# A Minibinder at the Strand Edges of a YopX Family Protein

Target, a YopX family protein from Empedobacter, possibly a single domain of it: MREILFKGQRVDNGQWVYGSFVSYEKTFGIIEKENIEYTCDGGALEFLYTEVRFDTVSQFTGLLDKKGNKIFEGDRVKFHYFYQGVYYGGAIECEIEVEGVIEITSLGLFLKCENPDDGGYLLFYQPHEDSFEKIGNIHE

Starting design, a minibinder of 64 residues: MLELPDGEIHPAPARIEEKDGKKRLTVDVSGYKDKKGKKIAEILPIIMVTKDKNGNPIAYLKLF

Co-folded model of the target and the binder:
């Protein structure tokens, strides 16, 4: 399993915070890694969490963009896929360049294209490196 | 919908308080040690806190 990481926007200023997700009744928070400690006797974990808006909470997809930025659910990306044919000599059959939002589904990662007529792409196997460029997020 | 990580999810006693505008969650993991007494509870990416039948907070943890 890839690193499990969440982000969410602080309720007080809208800034993104990253870390573990905590839910308690109707309160939702993110625990940044530096705010997680064992007590001195090692019998307890202590967490300080920052309240976030639940509708902004999203999970790290495990994908990096071409600059090494982590891509989260809800991020807008350019997806550039370059396919060569399977014959000898390699024919360029298809170059796909679309923009869309990354979603996590039960079938895997899904790129929902900005243009609804283009539909979307299931990312069964990680695309070639440098296939993504993070360009925004649905909450910005 | 958020999903819990793979693996077993275990209850542990919890305590909640507010400090400096942030909620502080303390989870008792003393029962989750190996046979050398080393801690076996790991930092969880998802922590759900609820109340048991007596109204005491209880956290659900994933052990690694």
């Amino acid at each position: 399993m890839r690193e499990i990481l969440f982000k969410g926007q602080r309720v007080d200023n809208g800034q993104w915070v990253y870390g573990s997700f905590v839910s308690y009744e109707k309160t939702f928070g993110i625990i940044e890694k530096e705010n997680i400690e064992y007590t001195c006797d090692g019998g307890a974990l202590e967490f300080l969490y920052t309240e976030v808006r639940f509708d902004t909470v999203s999970q790290f997809t495990g994908l990096l963009d071409k600059k090494g930025n982590k891509i989260f659910e809800g991020d807008r990306v350019k997806f550039h896929y370059f396919y060569q044919g399977v014959y000898y000599g390699g024919a360029i059959e298809c170059e796909i360049e679309v923009e869309g939002v990354i979603e996590i589904t039960s079938l895997g990662l899904f790129l929902k294209c900005e243009n609804p007529d283009d539909g979307g792409y299931l990312l069964f196997y990680q695309p070639h490196e440098d296939s993504f460029e993070k360009i925004g997020n649905i909450h910005e | 919908m958020l999903e819990l990580p793979d693996g077993e999810i275990h209850p542990a006693p919890a305590r909640i308080e507010e400090k400096d505008g942030k909620k502080r969650l303390t989870v008792d993991v003393s029962g989750y040690k190996d046979k050398k007494g080393k801690k076996i509870a790991e930092i969880l990416p998802i922590i759900m806190v609820t109340k048991d039948k007596n109204g005491n907070p209880i956290a659900y943890l994933k052990l690694f």

The site centred on two stretches of target strand, Ser20 to Tyr24 and Ala44 to Thr50. The binder's second strand paired through its backbone with target Leu45, Phe47 and Tyr49, and its third with target Phe21 and Ser23. Binder Leu25, Val27 and Ile47 gathered around target Phe47, while binder Arg24 and Lys51 formed salt bridges with target Glu46 and Glu25, respectively.

All structures and binding outcomes described here came from computational prediction, and none was measured. Each step altered the current lead, initially the starting design, and was compared with it.

## The ends of the third strand

The first step, P45M, left predicted affinity essentially unchanged. Binder Pro45 had rested against target Ile4 and shared a backbone hydrogen bond with target Phe21. The flexible methionine found no lasting partner, although binder Ala41 gained contact with target Tyr38, perhaps in compensation. The change was not kept.

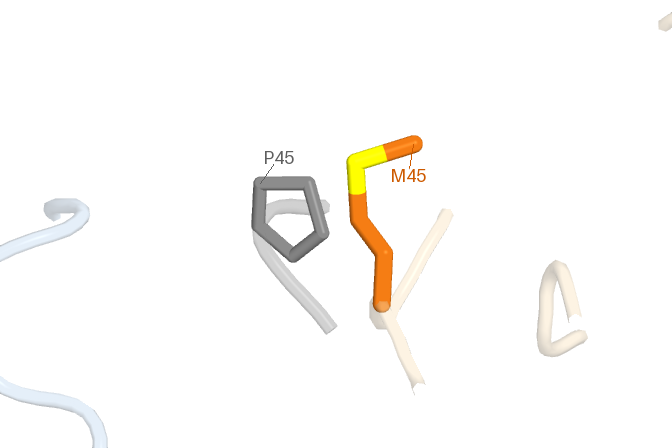
P45M, with the old side chain in gray and the new in orange; target residues are blue in these close-ups, but none lies near enough to appear here. Here and below, any dashes link polar atoms that lie close in one sampled model; the discussion ignores those that don't recur across predictions.

Variant P45E also showed no real change in computed affinity. The glutamate gave up the proline's contacts and only grazed target Lys33. Binder Arg24 gained a salt bridge with target Glu37, and binder Ala41 and Leu44 reached target Leu45, but contacts with target Tyr24, Glu25 and Tyr38 were lost. These exchanges apparently balanced, and the starting design remained the lead.

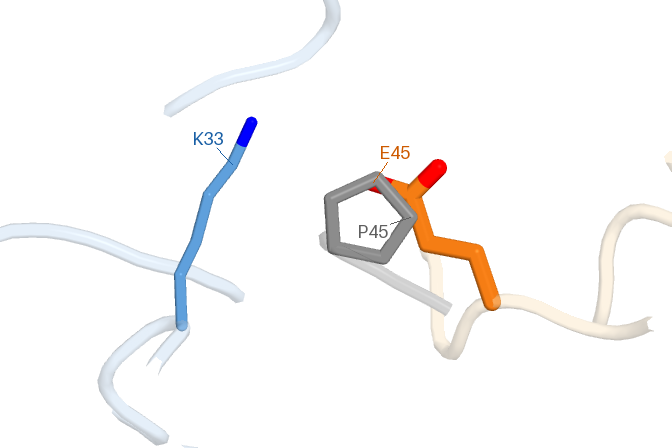
P45E beside target Lys33, with the old binder laid onto the new pose.

For V49T, predicted affinity was about the same. Binder Val49 had paired with the backbone of target Ser23 and leaned against target Tyr24, whereas threonine, similar in shape but more polar, merely brushed Ser23. The valine was retained, though its contacts seemed dispensable in this design.

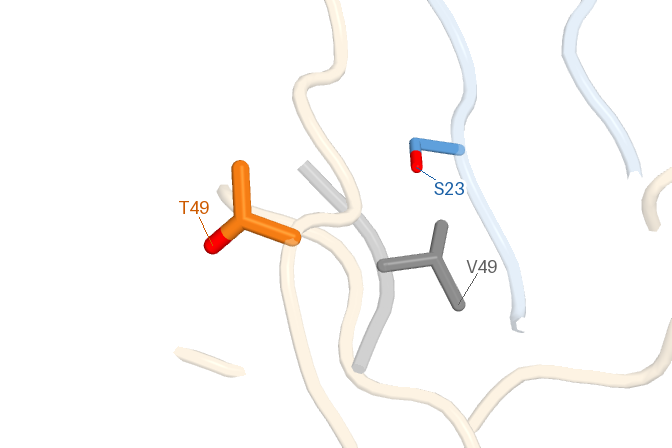
V49T beside target Ser23, with the old binder laid onto the new pose.

The P45T change was neutral for modelled binding and was set aside. Threonine lost the proline's contacts with target Ile4 and Phe21 and only skimmed target Ser20, while binder Val49 moved from target Tyr24 to Val22. The starting design had thus tolerated nonpolar, charged and polar replacements at position 45.

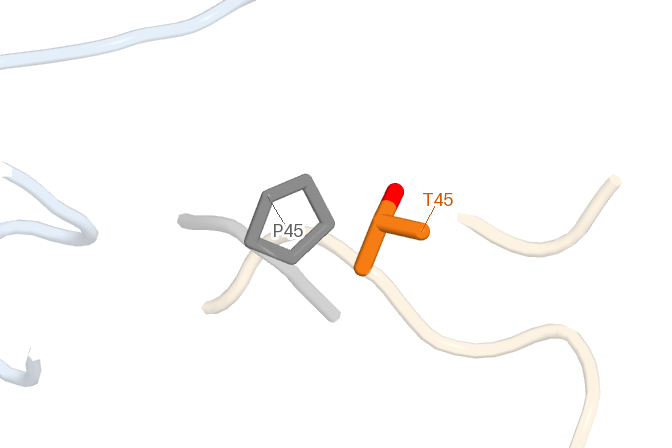
P45T, with the old binder laid onto the new pose and no target residue near enough to draw.

## The second strand and the surface around target Phe47

The prediction for K23Y was far better. Like the lysine, binder Tyr23 paired with the backbone of target Tyr49 and lay against that residue. An aromatic ring offers a broader, more rigid surface than a lysine chain, which may have suited its aromatic neighbour.

The binder also repositioned: its Leu2 left target Phe6 and Phe21 for Arg2, Thr61 and Ile104, and its Lys39 parted from target Tyr38. The gain therefore need not have been purely local. This variant became the current lead.

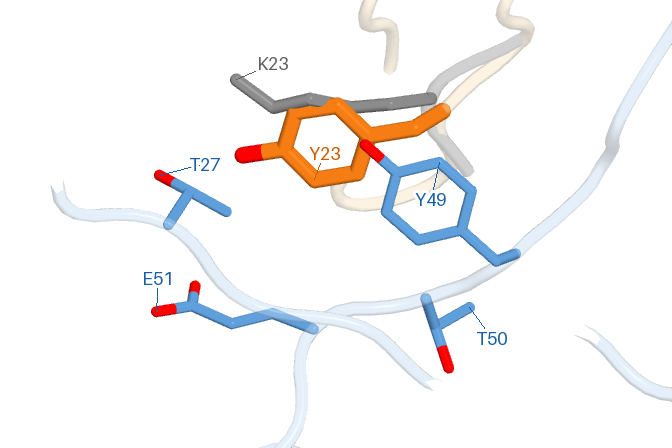
K23Y with target Thr27, Tyr49, Thr50 and Glu51.

Together, V27W and K38L brought a severe predicted impairment. Binder Val27 had paired with the backbone of target Leu45 and touched target Phe47, while binder Lys38 had only grazed target Tyr38. The variant could not be placed reliably on the target and was dropped. Tryptophan may have overfilled the valine's space, but the two changes could not be separated.

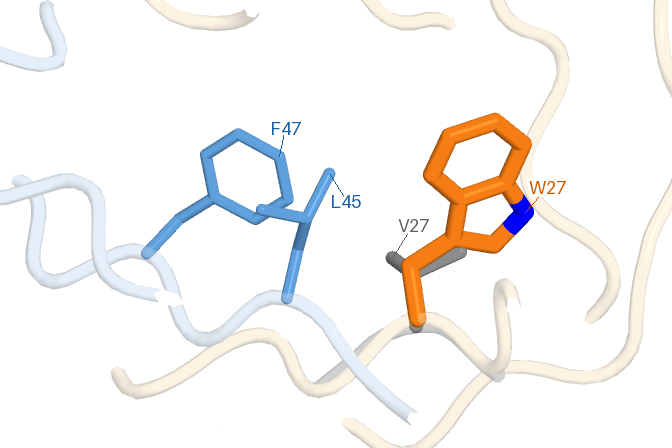
V27W with target Leu45 and Phe47.

L25S lowered predicted affinity sharply. Binder Leu25 had met target Phe47 through both a backbone hydrogen bond and nonpolar contact; with serine, no trustworthy arrangement of the complex emerged. Serine can make the same backbone bond but cannot cover an aromatic ring, so the leucine side chain was probably what mattered. It stayed.

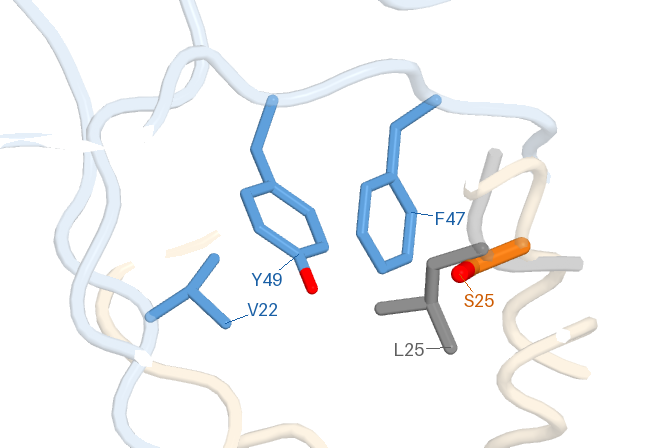
L25S with target Val22, Phe47 and Tyr49.

The variant carrying L44M and I47K suffered a large loss in computed affinity. Binder Leu44 had made a backbone hydrogen bond to target Ser20. Binder Ile47 had paired with target Phe21 and Ser23 and nestled against target Val22 and Phe47. The variant had no dependable binding mode and was discarded. Burying a lysine charge among nonpolar groups was a plausible cause, although the methionine may have contributed.

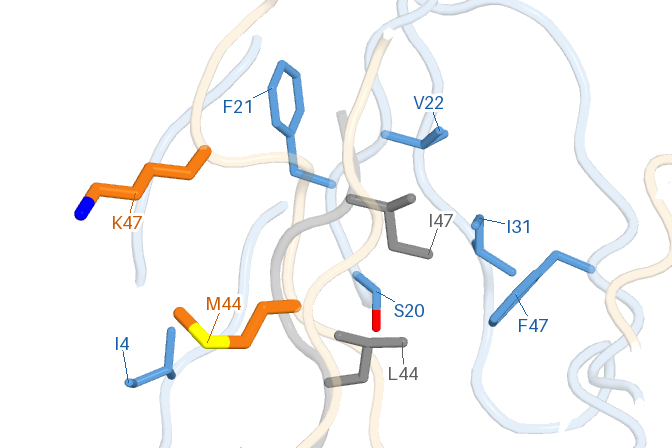
L44M and I47K with target Ile4, Ser20, Phe21, Val22, Ile31 and Phe47, the variant laid onto the earlier design's pose.

## The amino terminus and neighbouring strand positions

With P5S and Y23N, predicted affinity was badly compromised. Binder Pro5 had touched target Met1 and Ile4, but serine held neither. Asn23 preserved the backbone bond and contact with target Tyr49, which binder Leu25 now also reached, while binder Leu2 lost target Arg2, Thr61 and Ile104. Removing either the aromatic ring or the proline's rigidity could have been responsible. Neither change was kept.

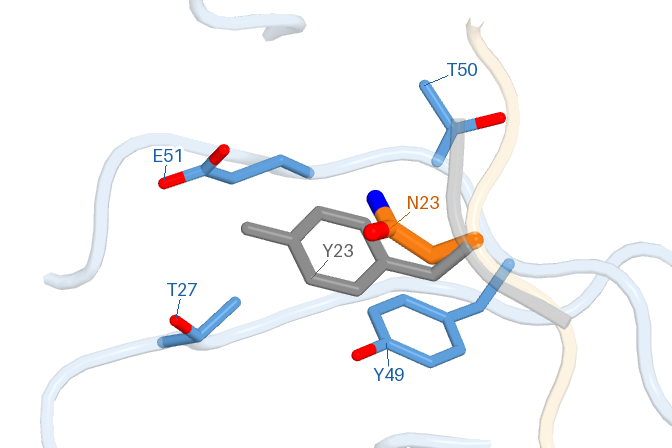
Y23N with target Thr27, Tyr49, Thr50 and Glu51.

The P45E change, now made in the lead containing Tyr23, greatly hurt modelled binding. The proline's contact with target Ile4 and backbone bond to Phe21 gave way to glancing approaches to Ile4 and Lys33. The binder settled differently, and its Leu2 lost the partners it had acquired with K23Y. New contacts with target Tyr38, Val22 and Glu25 evidently did not compensate, and the change was rejected. A substitution tolerated in one background had proved costly in another.

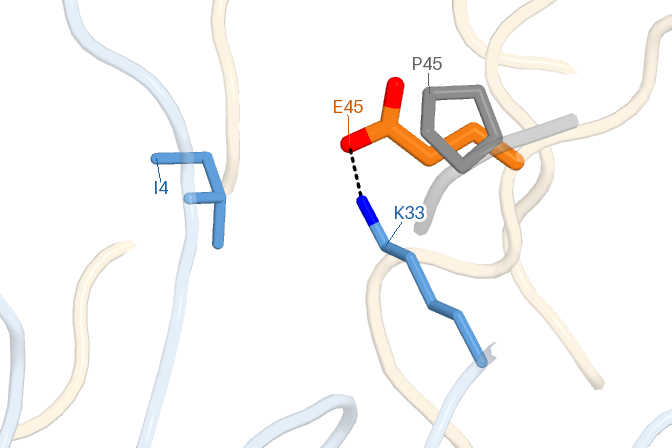
P45E with target Ile4 and Lys33, the old binder laid onto the new pose.

For M1P, the predicted verdict was better. Binder Met1 had lain against target Gln59, whereas proline had no persistent partner; elsewhere, binder Lys38 closed onto target Tyr38. These contacts did not readily explain the gain. The variant became the current lead.

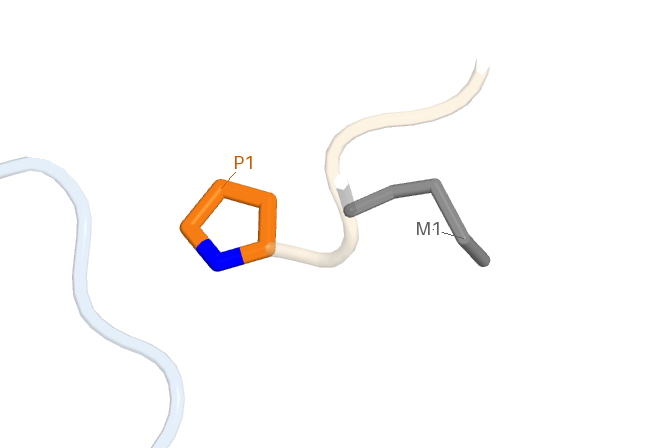
M1P, with the old binder laid onto the new pose and no target residue near enough to draw.

L2H was a probable wash in the prediction. In this lead, binder Leu2 only skirted target Phe6, Gln59, Glu73 and Ile104. Histidine hydrogen-bonded to the backbone of target Ile104 and touched both it and Thr105, while binder Pro1 reached target Phe54. Such peripheral contacts may have repaid little more than the cost of ordering a loose terminus, and the change was not adopted.

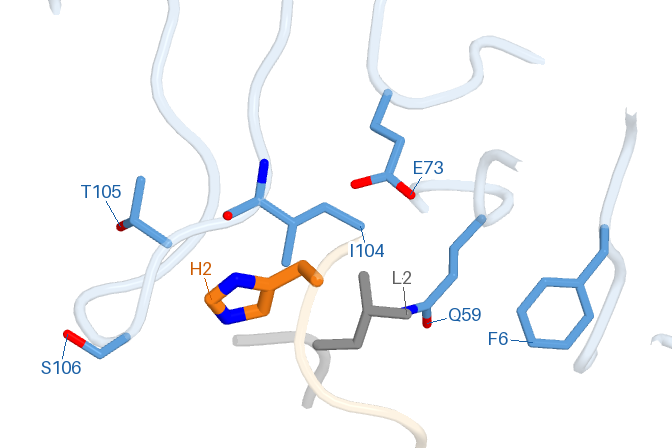
L2H with target Phe6, Gln59, Glu73, Ile104, Thr105 and Ser106.

## The third strand and its entry loop

L44V and P45T together raised predicted affinity. In the current lead, binder Leu44 had rested on target Lys33, and binder Pro45 had made a backbone hydrogen bond to target Ser20. Val44 took over that bond and tucked against target Ile36 and Phe47, while Thr45 touched target Ile4 and paired with Phe21. Binder Tyr23 reached target Thr27, and binder Lys39 and Ile40 engaged target Tyr38, although binder Val29 and Lys38 lost contacts with target Gly43 and Tyr38, respectively.

Valine and threonine both branch at the beta carbon and favor an extended backbone, which may have helped seat the strand. P45T alone had been neutral, but in a different background, so the credit belonged to the pair. Both were carried forward.

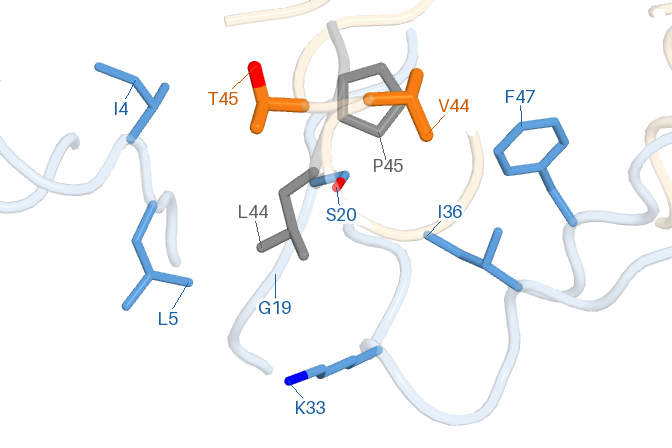
L44V and P45T with target Ile4, Leu5, Gly19, Ser20, Lys33, Ile36 and Phe47.

The variant combining I46F and K51A showed a steep loss in computed affinity. Binder Ile46 had touched target Phe6, and phenylalanine reached Phe21 as well, but Ala51 forfeited the salt bridge to target Glu25. Binder Leu2 gained target Val57, and binder Lys38 replaced Lys39 against target Tyr38. Either the missing charge pair or the bulkier ring could have caused the loss, and both changes were dropped.

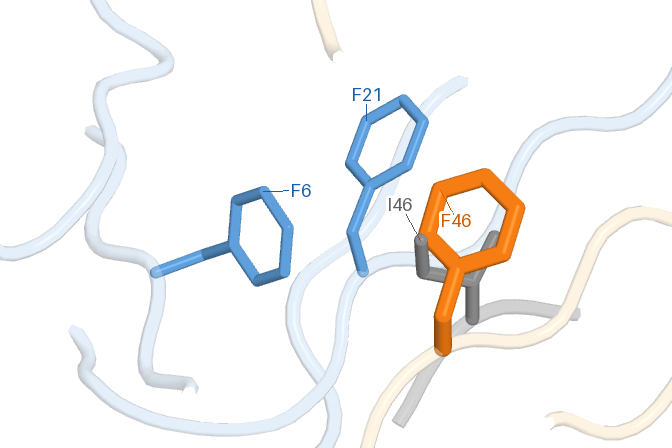
I46F with target Phe6 and Phe21.

## Contacts near target Leu45, Phe47 and Ile4

For V27A, predicted affinity was heavily compromised. Binder Val27 had paired with target Leu45 and touched Phe47, whereas alanine only brushed target Gly43. The complex rearranged: binder Ile43 and Ile46 found new nonpolar partners, but binder Ile40, Ala41 and Val44 lost their hold on target Leu45, Tyr38 and Phe47, respectively. Alanine was probably too small to support this cluster, and the valine stayed.

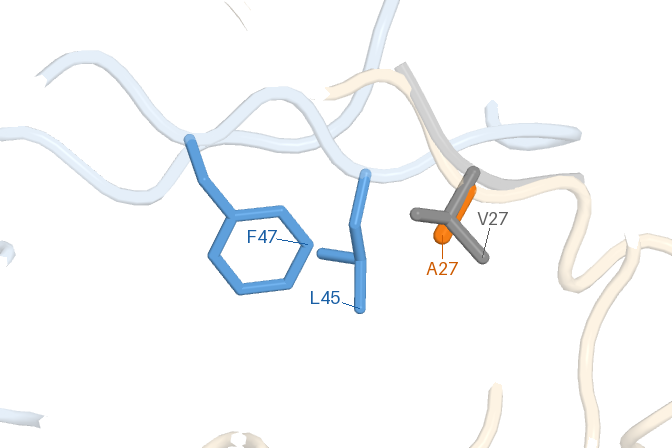
V27A with target Leu45 and Phe47.

The L61M change was neutral for modelled binding. Binder Leu61, in the fourth strand, had scarcely reached target Phe47, and methionine lay against target Leu45 instead. Binder Val29 and Lys38 regained target Gly43 and Tyr38, but binder residues 39 to 41 let go of Tyr38. The trade appeared even, and the lead was unchanged.

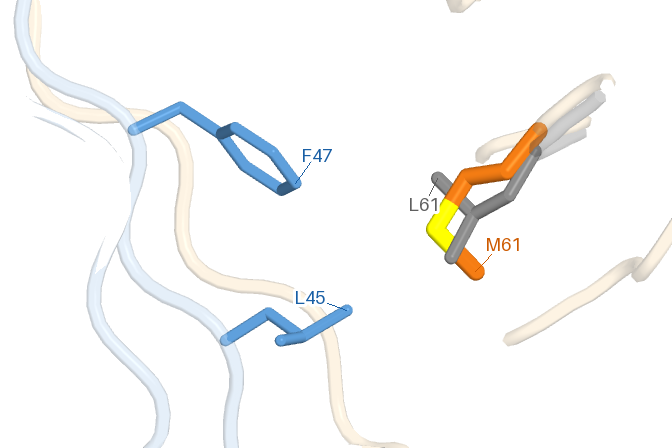
L61M with target Leu45 and Phe47.

The prediction for P5W was far worse. Binder Pro5 had made only marginal contact with target Ile4, and tryptophan made fuller contact, so the contacts did not account for the loss. Proline may have restrained the terminal loop, an idea compatible with the earlier variant containing P5S. It was retained.

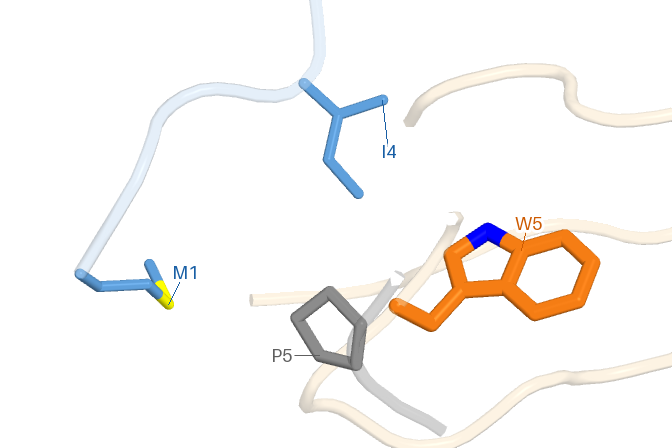
P5W with target Met1 and Ile4.

V27A combined with F64N gave a large predicted impairment. Binder Ala27 kept the backbone bond to target Leu45 but lost Phe47, and Asn64 gave up the phenylalanine's contacts with target Met1 and Ile4. As the binder moved, its Glu3 formed a salt bridge with target Arg2, its Ile46 displaced Val44 at target Ser20 and Phe47, and its Ile40 left target Leu45. V27A had been very damaging alone, so the effect of F64N remained unknown. Neither was kept.

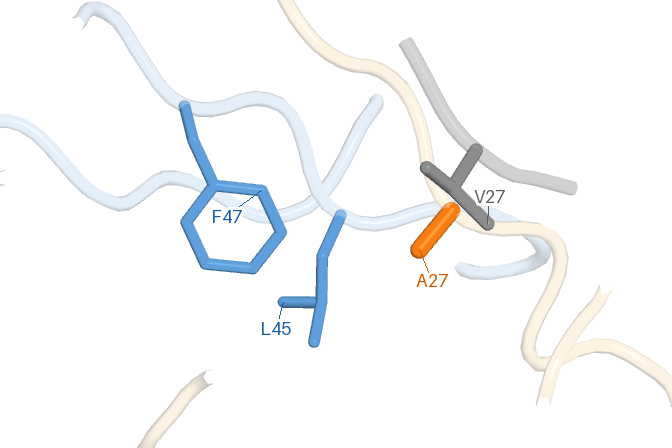
V27A with target Leu45 and Phe47.

## The interface as a whole

The best design carried M1P, K23Y, L44V and P45T. Its predicted binding was far better than that of the starting design, and its interface was modelled with confidence.

Final sequence: PLELPDGEIHPAPARIEEKDGKYRLTVDVSGYKDKKGKKIAEIVTIIMVTKDKNGNPIAYLKLF

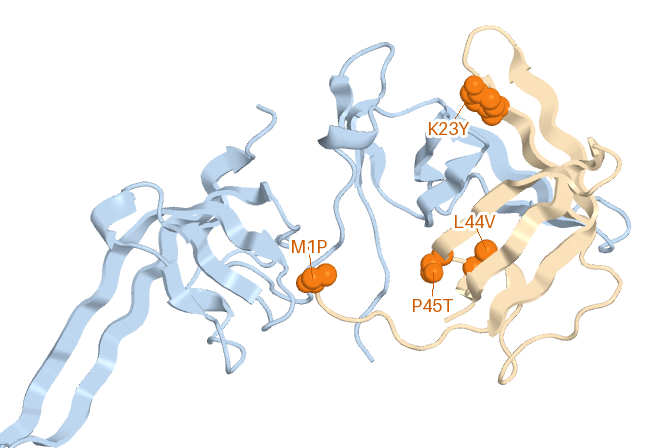
The whole final complex, with the target in pale blue, the binder in pale orange and side chains that differ from the start as orange spheres.

The predictions favored a binder that paired with both target strands and surrounded target Phe47 with medium-sized nonpolar side chains at binder positions 25, 27, 44 and 47. Leu25 and Val27 had the clearest support from single changes; the case for Ile47 rested on its contacts and a double change. The predictions also favored tyrosine at binder position 23 beside target Tyr49, the beta-branched pair Val44 and Thr45 entering the third strand, and prolines at positions 1 and 5. Binder Arg24 and Lys51 complemented target Glu46 and Glu25, although neither was tested alone.

The predictions disfavored shrinking binder residue 25 or 27, tryptophan at position 5, and glutamate at position 45 once Tyr23 was present. More tentatively, they argued against a bulky ring at 27 or a charge at 47. Extra contacts at the periphery did not by themselves improve predicted binding.